The target is an HSP20 family protein from Bacillaceae.

Target sequence: MYYDSDHQFGSQRTSTVKHRNHQQKAVRTPRIDFVETENQYYIRLSIPGVKKENLEININQEGNLEIKGKVITILPENTKNIIFQEIYQGPFHRLIKIPNSIDKQSVQFSYNSGILEVSINKG

Starting antibody Fv, with VH and VL each numbered sequentially: VH: QVQLVQSGAEVKKPGASVKVSCKGSGYTFTYYYMHWVRQAPGQRLEWIGEIRVADGETKYNQKFKGRVTLTVDISASTAYMELSSLRSEDTAVYYCARAIEGFTGGLTPEIWGQGTLVTVSS VL: DVVMTQSPLSLPVTPGEPASISCRSSQSLVTSNGNNLLNWYLQKPGQSPQLLIYGASYLSSGVPDRFSGSGSGTDFTLKISRVEAEDVGVYYCMQLLQTPPTFGQGTKVEIK

Predicted complex (target, then binder):
């Protein structure tokens, strides 16, 4: 199944047919909140089902915040049939430009209830 | 280093089409958007459109809708802008510019190609 | 389309002195989150545009801190605290809130 969109419906703003949805696995782009406090930037991402070992958080060489990894669903060992499987699993990636004046050594994160929280001190 | 390298200058007659290429290197091509912007002689910069590289979703300046097509070739890390039914007023330098979403909410053109001069003359 | 108006259009400068460029938009550039979607670019002679400032006031990576941006809503200013010879060229503001994104006329900065 191909998606070919144009902007006629956008304001700026792949059934049950298995064969039509077997295309290349798309890399999910998690939804994000970006908040500024007096001393910090505070970022929240919706990434349900991720484990810490499958999560990478970096400030890349260009100074952008990069969050990537994968969601792996572990099904019961005695699973006979998969009737539905609609919960996202697979790779995710979010890259976002952040302010220059930050303390890169201050990056901290926590994960709770499907939400990744990242804090970065202002420089 | 991150680079955008555009195809060479073109001379076209009115009514023809031109296709300008923009090859990205030094970064993961599919993570970004590509803008196209032009500058006619003595004129301000003018936005043509943008394409999300990962899936090919486009947005166009309505001024060019119907005449412009933006595409990408992911395997070649190359974006293309094709402009048809050329007129003399389409004479300009055409730029590609890479963008990502920023914390301010905009798709800022940040890294620019060297520009491609397209001359339309009879 | 959002009209972007720059002032002055020509700005002769003496190296070492400050410079200031104004940009006014025909409508507010503030997002629902309070961000101003206004960029500043420098196009040096014979070169492609270079991003200086994004979000009205945020300095792009690698840009000297003698450049600063300010303003909100419809009125924006780019300042150069001490102009250097390499700062000559045409400065453009760009709004990104409304499609299509639009640019100002440009301000040509040159050594007098």
């Amino acid at each position: 199944m191909y998606y070919d969109s144009d902007h006629q419906f956008g304001s700026q703003r792949t059934s049950t047919v298995k064969h039509r949805n077997h295309q290349q696995k798309a890399v999910r782009t998690p939804r994000i909140d970006f908040v500024e406090t007096e001393n910090q930037y505070y970022i929240r991402l919706s990434i349900p089902g991720v484990k810490k070992e499958n999560l990478e958080i970096n400030i890349n060489q260009e100074g952008n915040l990069e969050i990537k990894g994968k969601v792996i669903t572990i099904l019961p060992e005695n699973t006979k049939n998969i009737i539905f499987q609609e919960i996202y699993q697979g790779p995710f990636h979010r890259l976002i430009k952040i302010p220059n004046s930050i303390d890169k050594q201050s990056v901290q994160f926590s994960y709770n209830s499907g939400i990744l929280e990242v804090s970065i001190n202002k420089g | 280093q991150v680079q955008l390298v555009q195809s060479g200058a073109e001379v076209k007659k009115p009514g023809a089409s031109v296709k300008v290429s923009c090859k990205g290197s030094g970064y993961t091509f599919t993570y970004y958007y590509m803008h196209w912007v032009r500058q006619a002689p003595g004129q301000r910069l003018e936005w043509i459109g943008e394409i999300r590289v990962a899936d090919g979703e486009t947005k166009y300046n309505q001024k060019f809708k119907g005449r412009v097509t933006l595409t990408v070739d992911i395997s070649a890390s190359t974006a293309y802008m094709e402009l048809s039914s050329l007129r003399s007023e389409d004479t300009a330098v055409y730029y590609c510019a890479r963008a990502i979403e920023g914390f301010t909410g905009g798709l800022t053109p940040e890294i620019w190609g060297q520009g491609t001069l397209v001359t339309v003359s009879s | 389309d959002v009209v972007m108006t720059q002032s002055p259009l020509s700005l002769p400068v003496t190296p070492g002195e400050p410079a200031s460029i104004s940009c006014r938009s025909s409508q507010s550039l503030v997002t629902s989150n309070g961000n101003n979607l206004l960029n500043w670019y420098l196009q040096k002679p014979g070169q492609s545009p270079q991003l200086l400032i994004y979000g009205a006031s945020y300095l792009s990576s690698g840009v000297p801190d003698r450049f600063s941006g300010s303003g909100s809503g419809t009125d924006f200013t780019l300042k150069i605290s001490r102009v250097e010879a390499e700062d000559v060229g045409v400065y453009y503001c760009m709004q990104l809130l409304q499609t299509p994104p639009t640019f100002g006329q440009g301000t040509k900065v040159e050594i007098k």

All structures and outcomes here are computed, and none has been checked by experiment.

The first design puts tyrosine in place of VH Phe103, in CDR-H3, and predicted affinity falls. The phenylalanine rests against target Phe34, Ile98 and Pro99, while its backbone hydrogen-bonds to that of target Lys97. The tyrosine version yields no reliable pose, but a hydroxyl plausibly suits this nonpolar patch poorly.

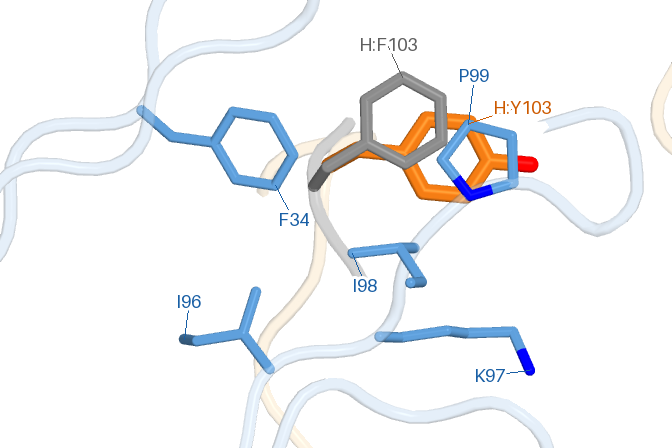
Tyrosine (orange) in place of VH Phe103 (gray), with target Phe34 and Ile96 through Pro99 in blue. Each close-up shows one of several predicted models, with close polar atoms joined by dashes; the text counts only contacts that most of the models share.

Aspartate in place of VL Ser60, in CDR-L2, is predicted to strengthen binding. The backbone hydrogen bond to target Asn100 survives, and the new carboxylate forms a salt bridge with target Lys97 as the pose shifts. That lysine already pairs with VH Glu110, and a second acidic partner is the likely source of the gain. This design becomes the parent sequence.

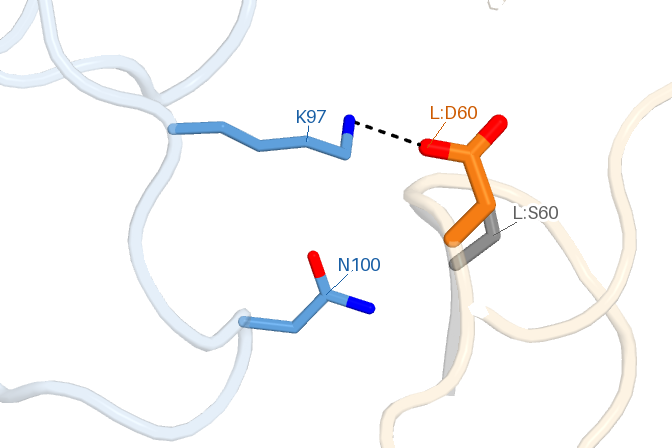
Aspartate in place of VL Ser60, beside target Lys97 and Asn100.

With lysine in place of VH Tyr32 and valine in place of VH Phe103, predicted affinity is much lower. In the parent sequence, Tyr32 of CDR-H1 lies against target Leu95, and Phe103 covers the patch around target Phe34. The new complex cannot be modelled with confidence. A charge beside a leucine and a side chain too short for the patch could both hurt, but their effects cannot be separated.

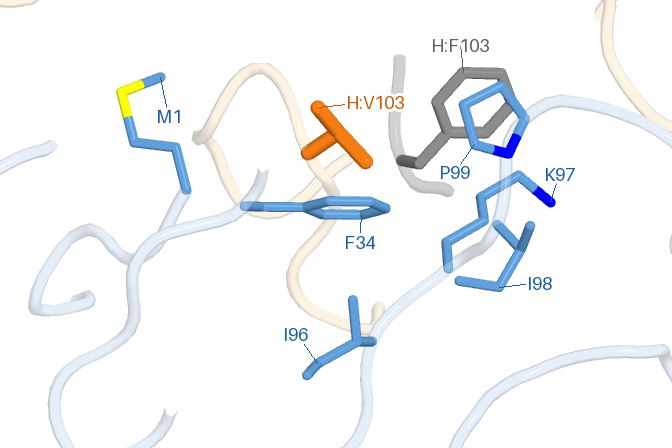
Valine in place of VH Phe103, with target residues including Phe34, Ile98 and Pro99.

In CDR-H2, tyrosine in place of VH Asp55 is computed to be favorable. The aspartate has no consistent partner, whereas the tyrosine reaches target Lys25 and Ala26 and hydrogen-bonds to the backbone of target Val27. VH Tyr32 also picks up a hydrogen bond to target Glu62. The larger ring seems to help by extending the interface, and the swap joins the parent sequence.

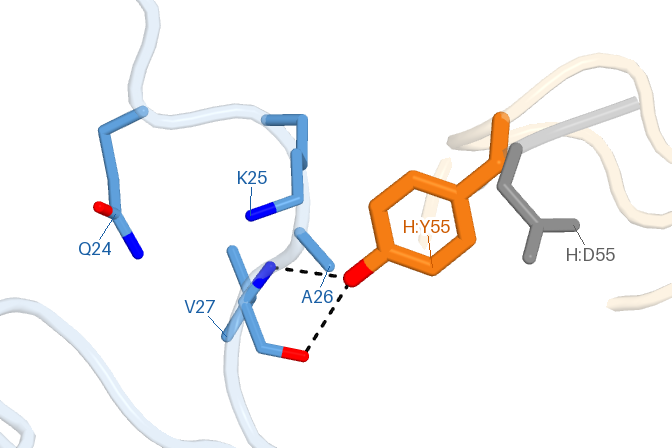
Tyrosine in place of VH Asp55, alongside target Gln24, Lys25, Ala26 and Val27.

Leucine in place of VH Tyr31, together with histidine in place of VH Arg52, is predicted to weaken binding greatly. Leu31 keeps the tyrosine's contact with target His93 and adds target Leu95. His52, however, only grazes target Arg31, whereas the longer arginine hydrogen-bonds to target Thr29.

As the binder moves, VH Tyr55 switches its hydrogen bond from the backbone of target Val27 to that of Thr29. VH Ile100 also loses target Asn64, and VH Glu101 loses target Ile96. The cost may lie in this wider rearrangement, and it cannot be assigned to either swap alone.

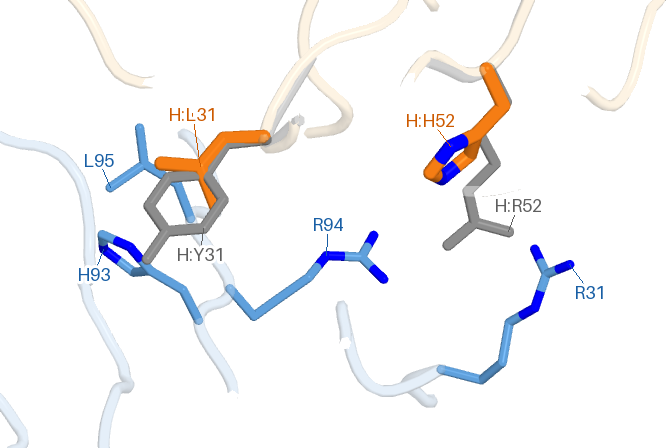
Leucine in place of VH Tyr31 and histidine in place of VH Arg52, with the old binder overlaid on the new pose near target Arg31, His93, Arg94 and Leu95.

When leucine goes in place of VH Ile100, in CDR-H3, predicted affinity falls sharply. Isoleucine fits against target Asn64, Leu95 and Lys97, and leucine lets go of Asn64. In the shifted pose, target Glu62 loses both its salt bridge to VH Arg98 and its hydrogen bond to VH Tyr32. VH Tyr55 loses its bond to target Val27, and VH Arg52 approaches the like charge of target Arg31.

New contacts from VH Tyr31 to target Glu66 and Leu95 evidently do not compensate. Since leucine and isoleucine match in size and differ in branching, shape probably matters here.

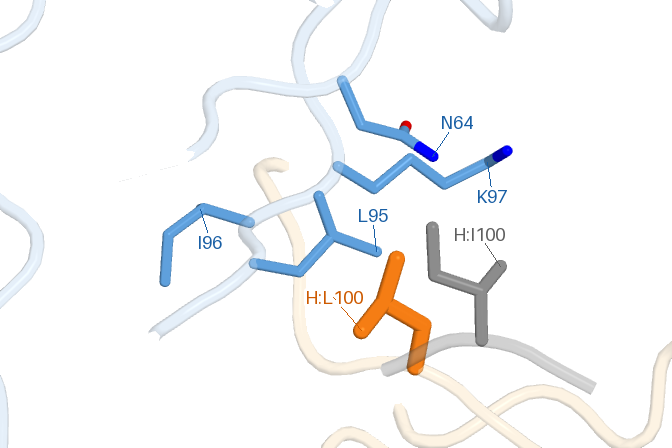
Leucine in place of VH Ile100, among target Asn64, Leu95, Ile96 and Lys97.

A design with leucine in place of VH Arg52 and serine in place of VL Tyr54 is computed to be strongly unfavorable. Leucine cannot reproduce the arginine's side-chain hydrogen bond to target Thr29. Serine is far smaller than the framework tyrosine, which leans on target Lys97 and hydrogen-bonds to the backbone of target Ile98. Either loss could matter, though there is no trustworthy pose to inspect.

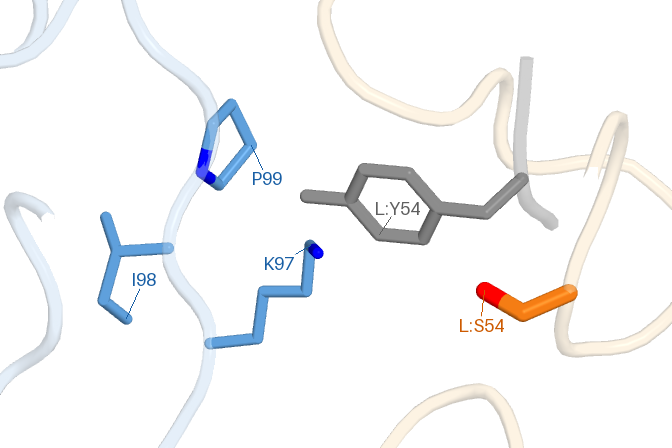
Serine in place of VL Tyr54, next to target Lys97, Ile98 and Pro99.

Glutamate in place of VH Ile100 leaves predicted affinity far lower. No dependable pose emerges. The isoleucine's contacts with target Asn64, Leu95 and Lys97 suggest a close-fitting site, where a carboxylate would pay to shed its water even with a lysine nearby.

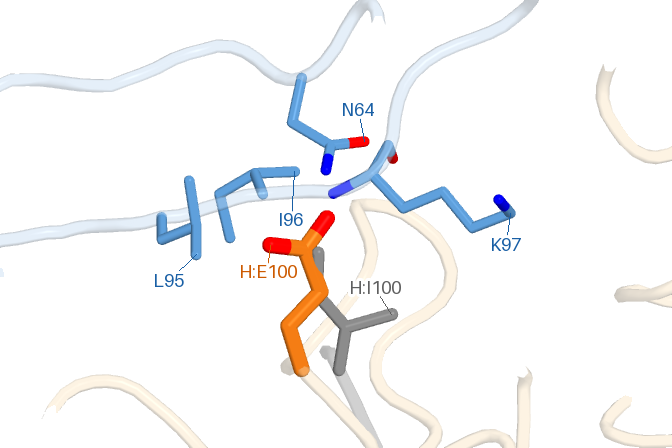
Glutamate in place of VH Ile100, overlaid on the earlier pose with target Asn64 and Leu95 through Lys97.

Tryptophan in place of VH Ile100 is predicted to weaken binding severely. Here too the binder cannot be placed with confidence. The indole is largely nonpolar but probably too bulky for the space that isoleucine fills. Taken with leucine and glutamate, it suggests that this site selects for size and shape as well as hydrophobicity.

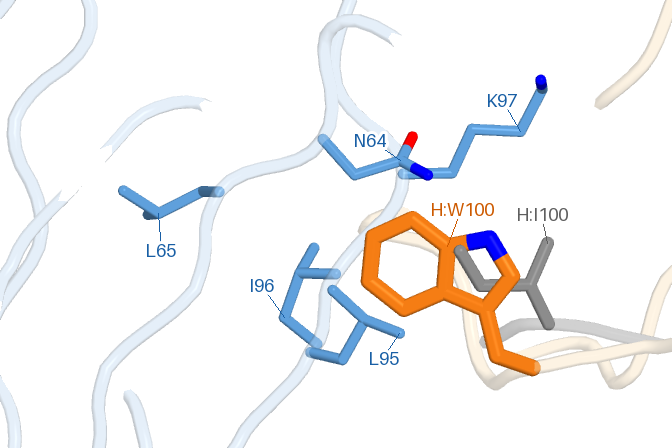
Tryptophan in place of VH Ile100, overlaid on the earlier pose with target Asn64, Leu65 and Leu95 through Lys97.

With aspartate in place of VH Gly102, also in CDR-H3, predicted affinity rises. Glycine only brushes target Ile96 and Lys97, while aspartate settles against Lys97, although VH Glu101 gives up its contact with target Ile96. No new salt bridge appears, so the gain may reflect added packing and a generally more negative environment for the lysine. Asp102 is carried forward.

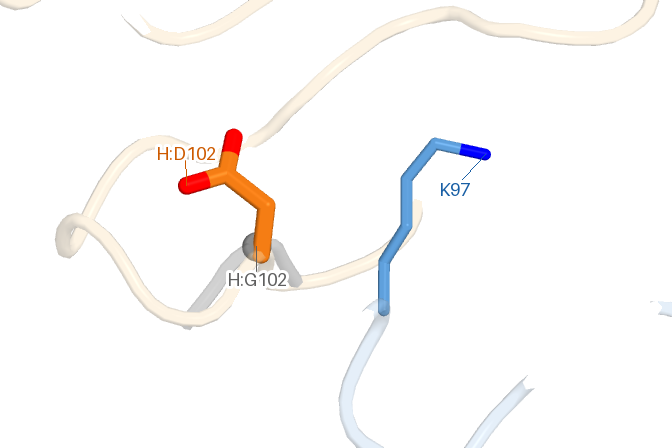
Aspartate in place of VH Gly102, beside target Lys97.

Phenylalanine in place of that VH Asp102 is computed to be highly unfavorable. The ring still touches target Lys97, and VH Phe103 gains contact with target Ile96. However, VH Ile100 comes away from target Asn64 and Lys97, and VH Tyr32 loses its hydrogen bond to target Glu62. The swap removes a negative charge near the lysine, and its bulk appears to disturb the neighboring packing.

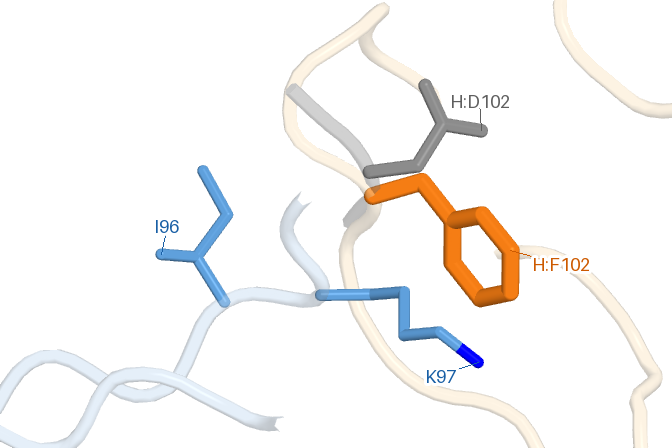
Phenylalanine in place of VH Asp102, with target Ile96 and Lys97.

The next design has histidine in place of VH Tyr32 and aspartate in place of VH Tyr55, and its predicted affinity is higher. His32 stays against target Leu95 but lacks the tyrosine's hydrogen bond to target Glu62. Position 55, back to its starting residue, releases target Ala26 and Val27. The pose shifts, and VH Arg52 loses its bond to target Thr29.

These losses do not explain the gain, and neither swap is tested alone in this background. Both enter the parent sequence.

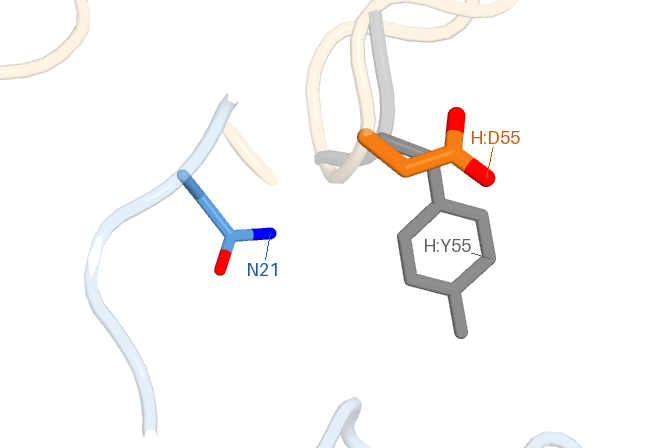
Aspartate in place of VH Tyr55, with the old binder overlaid on the new pose and target Asn21 drawn.

Methionine in place of VH Asp55 leaves predicted affinity essentially unchanged. Unlike the aspartate, it reaches target Ala26, and a shift in pose restores the hydrogen bond from VH Arg52 to target Thr29. These contacts apparently bring little net benefit, so the parent sequence keeps Asp55.

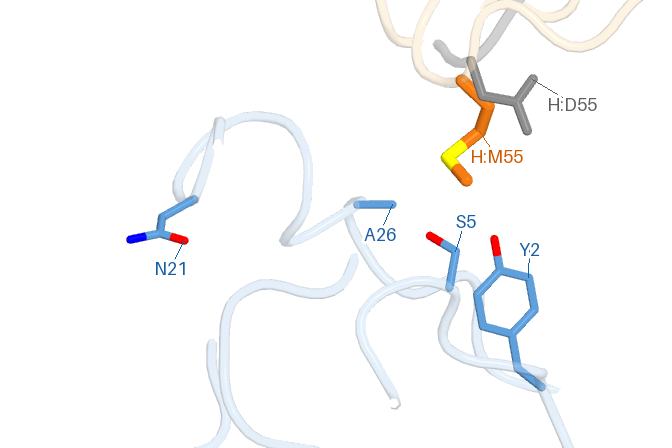
Methionine in place of VH Asp55, with target Tyr2, Ser5, Asn21 and Ala26.

Valine in place of VH Glu101, in CDR-H3, is predicted to weaken binding. The main-chain hydrogen bond with target Lys97 persists, but the salt bridge to target Arg94 disappears and the pose moves. That suggests the glutamate's charge contributes something beyond the backbone pairing.

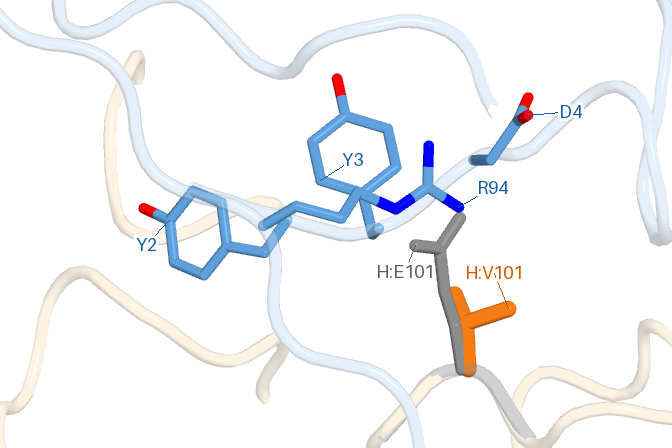
Valine in place of VH Glu101, with the old binder overlaid on the new pose and target Arg94, Tyr2, Tyr3 and Asp4 drawn.

The best design overall carries histidine in place of VH Tyr32, aspartate in place of VH Gly102 and aspartate in place of VL Ser60. Its predicted affinity is far higher than that of the starting Fv, and its interface is modelled with confidence.

Its sequence: VH: QVQLVQSGAEVKKPGASVKVSCKGSGYTFTYHYMHWVRQAPGQRLEWIGEIRVADGETKYNQKFKGRVTLTVDISASTAYMELSSLRSEDTAVYYCARAIEDFTGGLTPEIWGQGTLVTVSS VL: DVVMTQSPLSLPVTPGEPASISCRSSQSLVTSNGNNLLNWYLQKPGQSPQLLIYGASYLDSGVPDRFSGSGSGTDFTLKISRVEAEDVGVYYCMQLLQTPPTFGQGTKVEIK

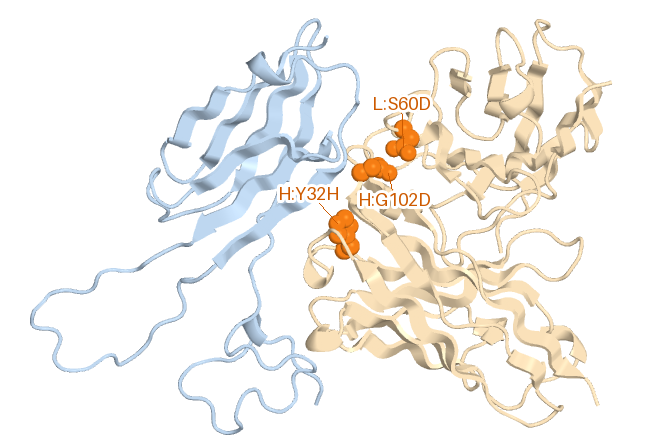
The whole final complex, with the target pale blue, the binder pale orange and side chains that differ from the start as orange spheres.

The predictions favor a binder whose CDR-H3 lies along the target strand from His93 to Lys97 and the loop after it. They prefer isoleucine at VH 100 against target Asn64, Leu95 and Lys97, glutamate at VH 101 for target Arg94, and phenylalanine at VH 103 on target Phe34, Ile98 and Pro99. They also favor acidic side chains around target Lys97, where VL Asp60 and VH Asp102 join VH Glu110.

Around that core, the best model has rings at VH 31 and 32 against target His93 and Leu95, VH Arg98 paired with target Glu62, and VL Tyr54 against target Lys97, though no single swap isolates their contributions. VH 55 looks more tolerant, and extra contacts there do not reliably raise predicted affinity.

The swaps to avoid, by these predictions, are those that add a hydroxyl at VH 103, change the branching, charge or bulk at VH 100, put a large ring at VH 102 or remove the acid at VH 101.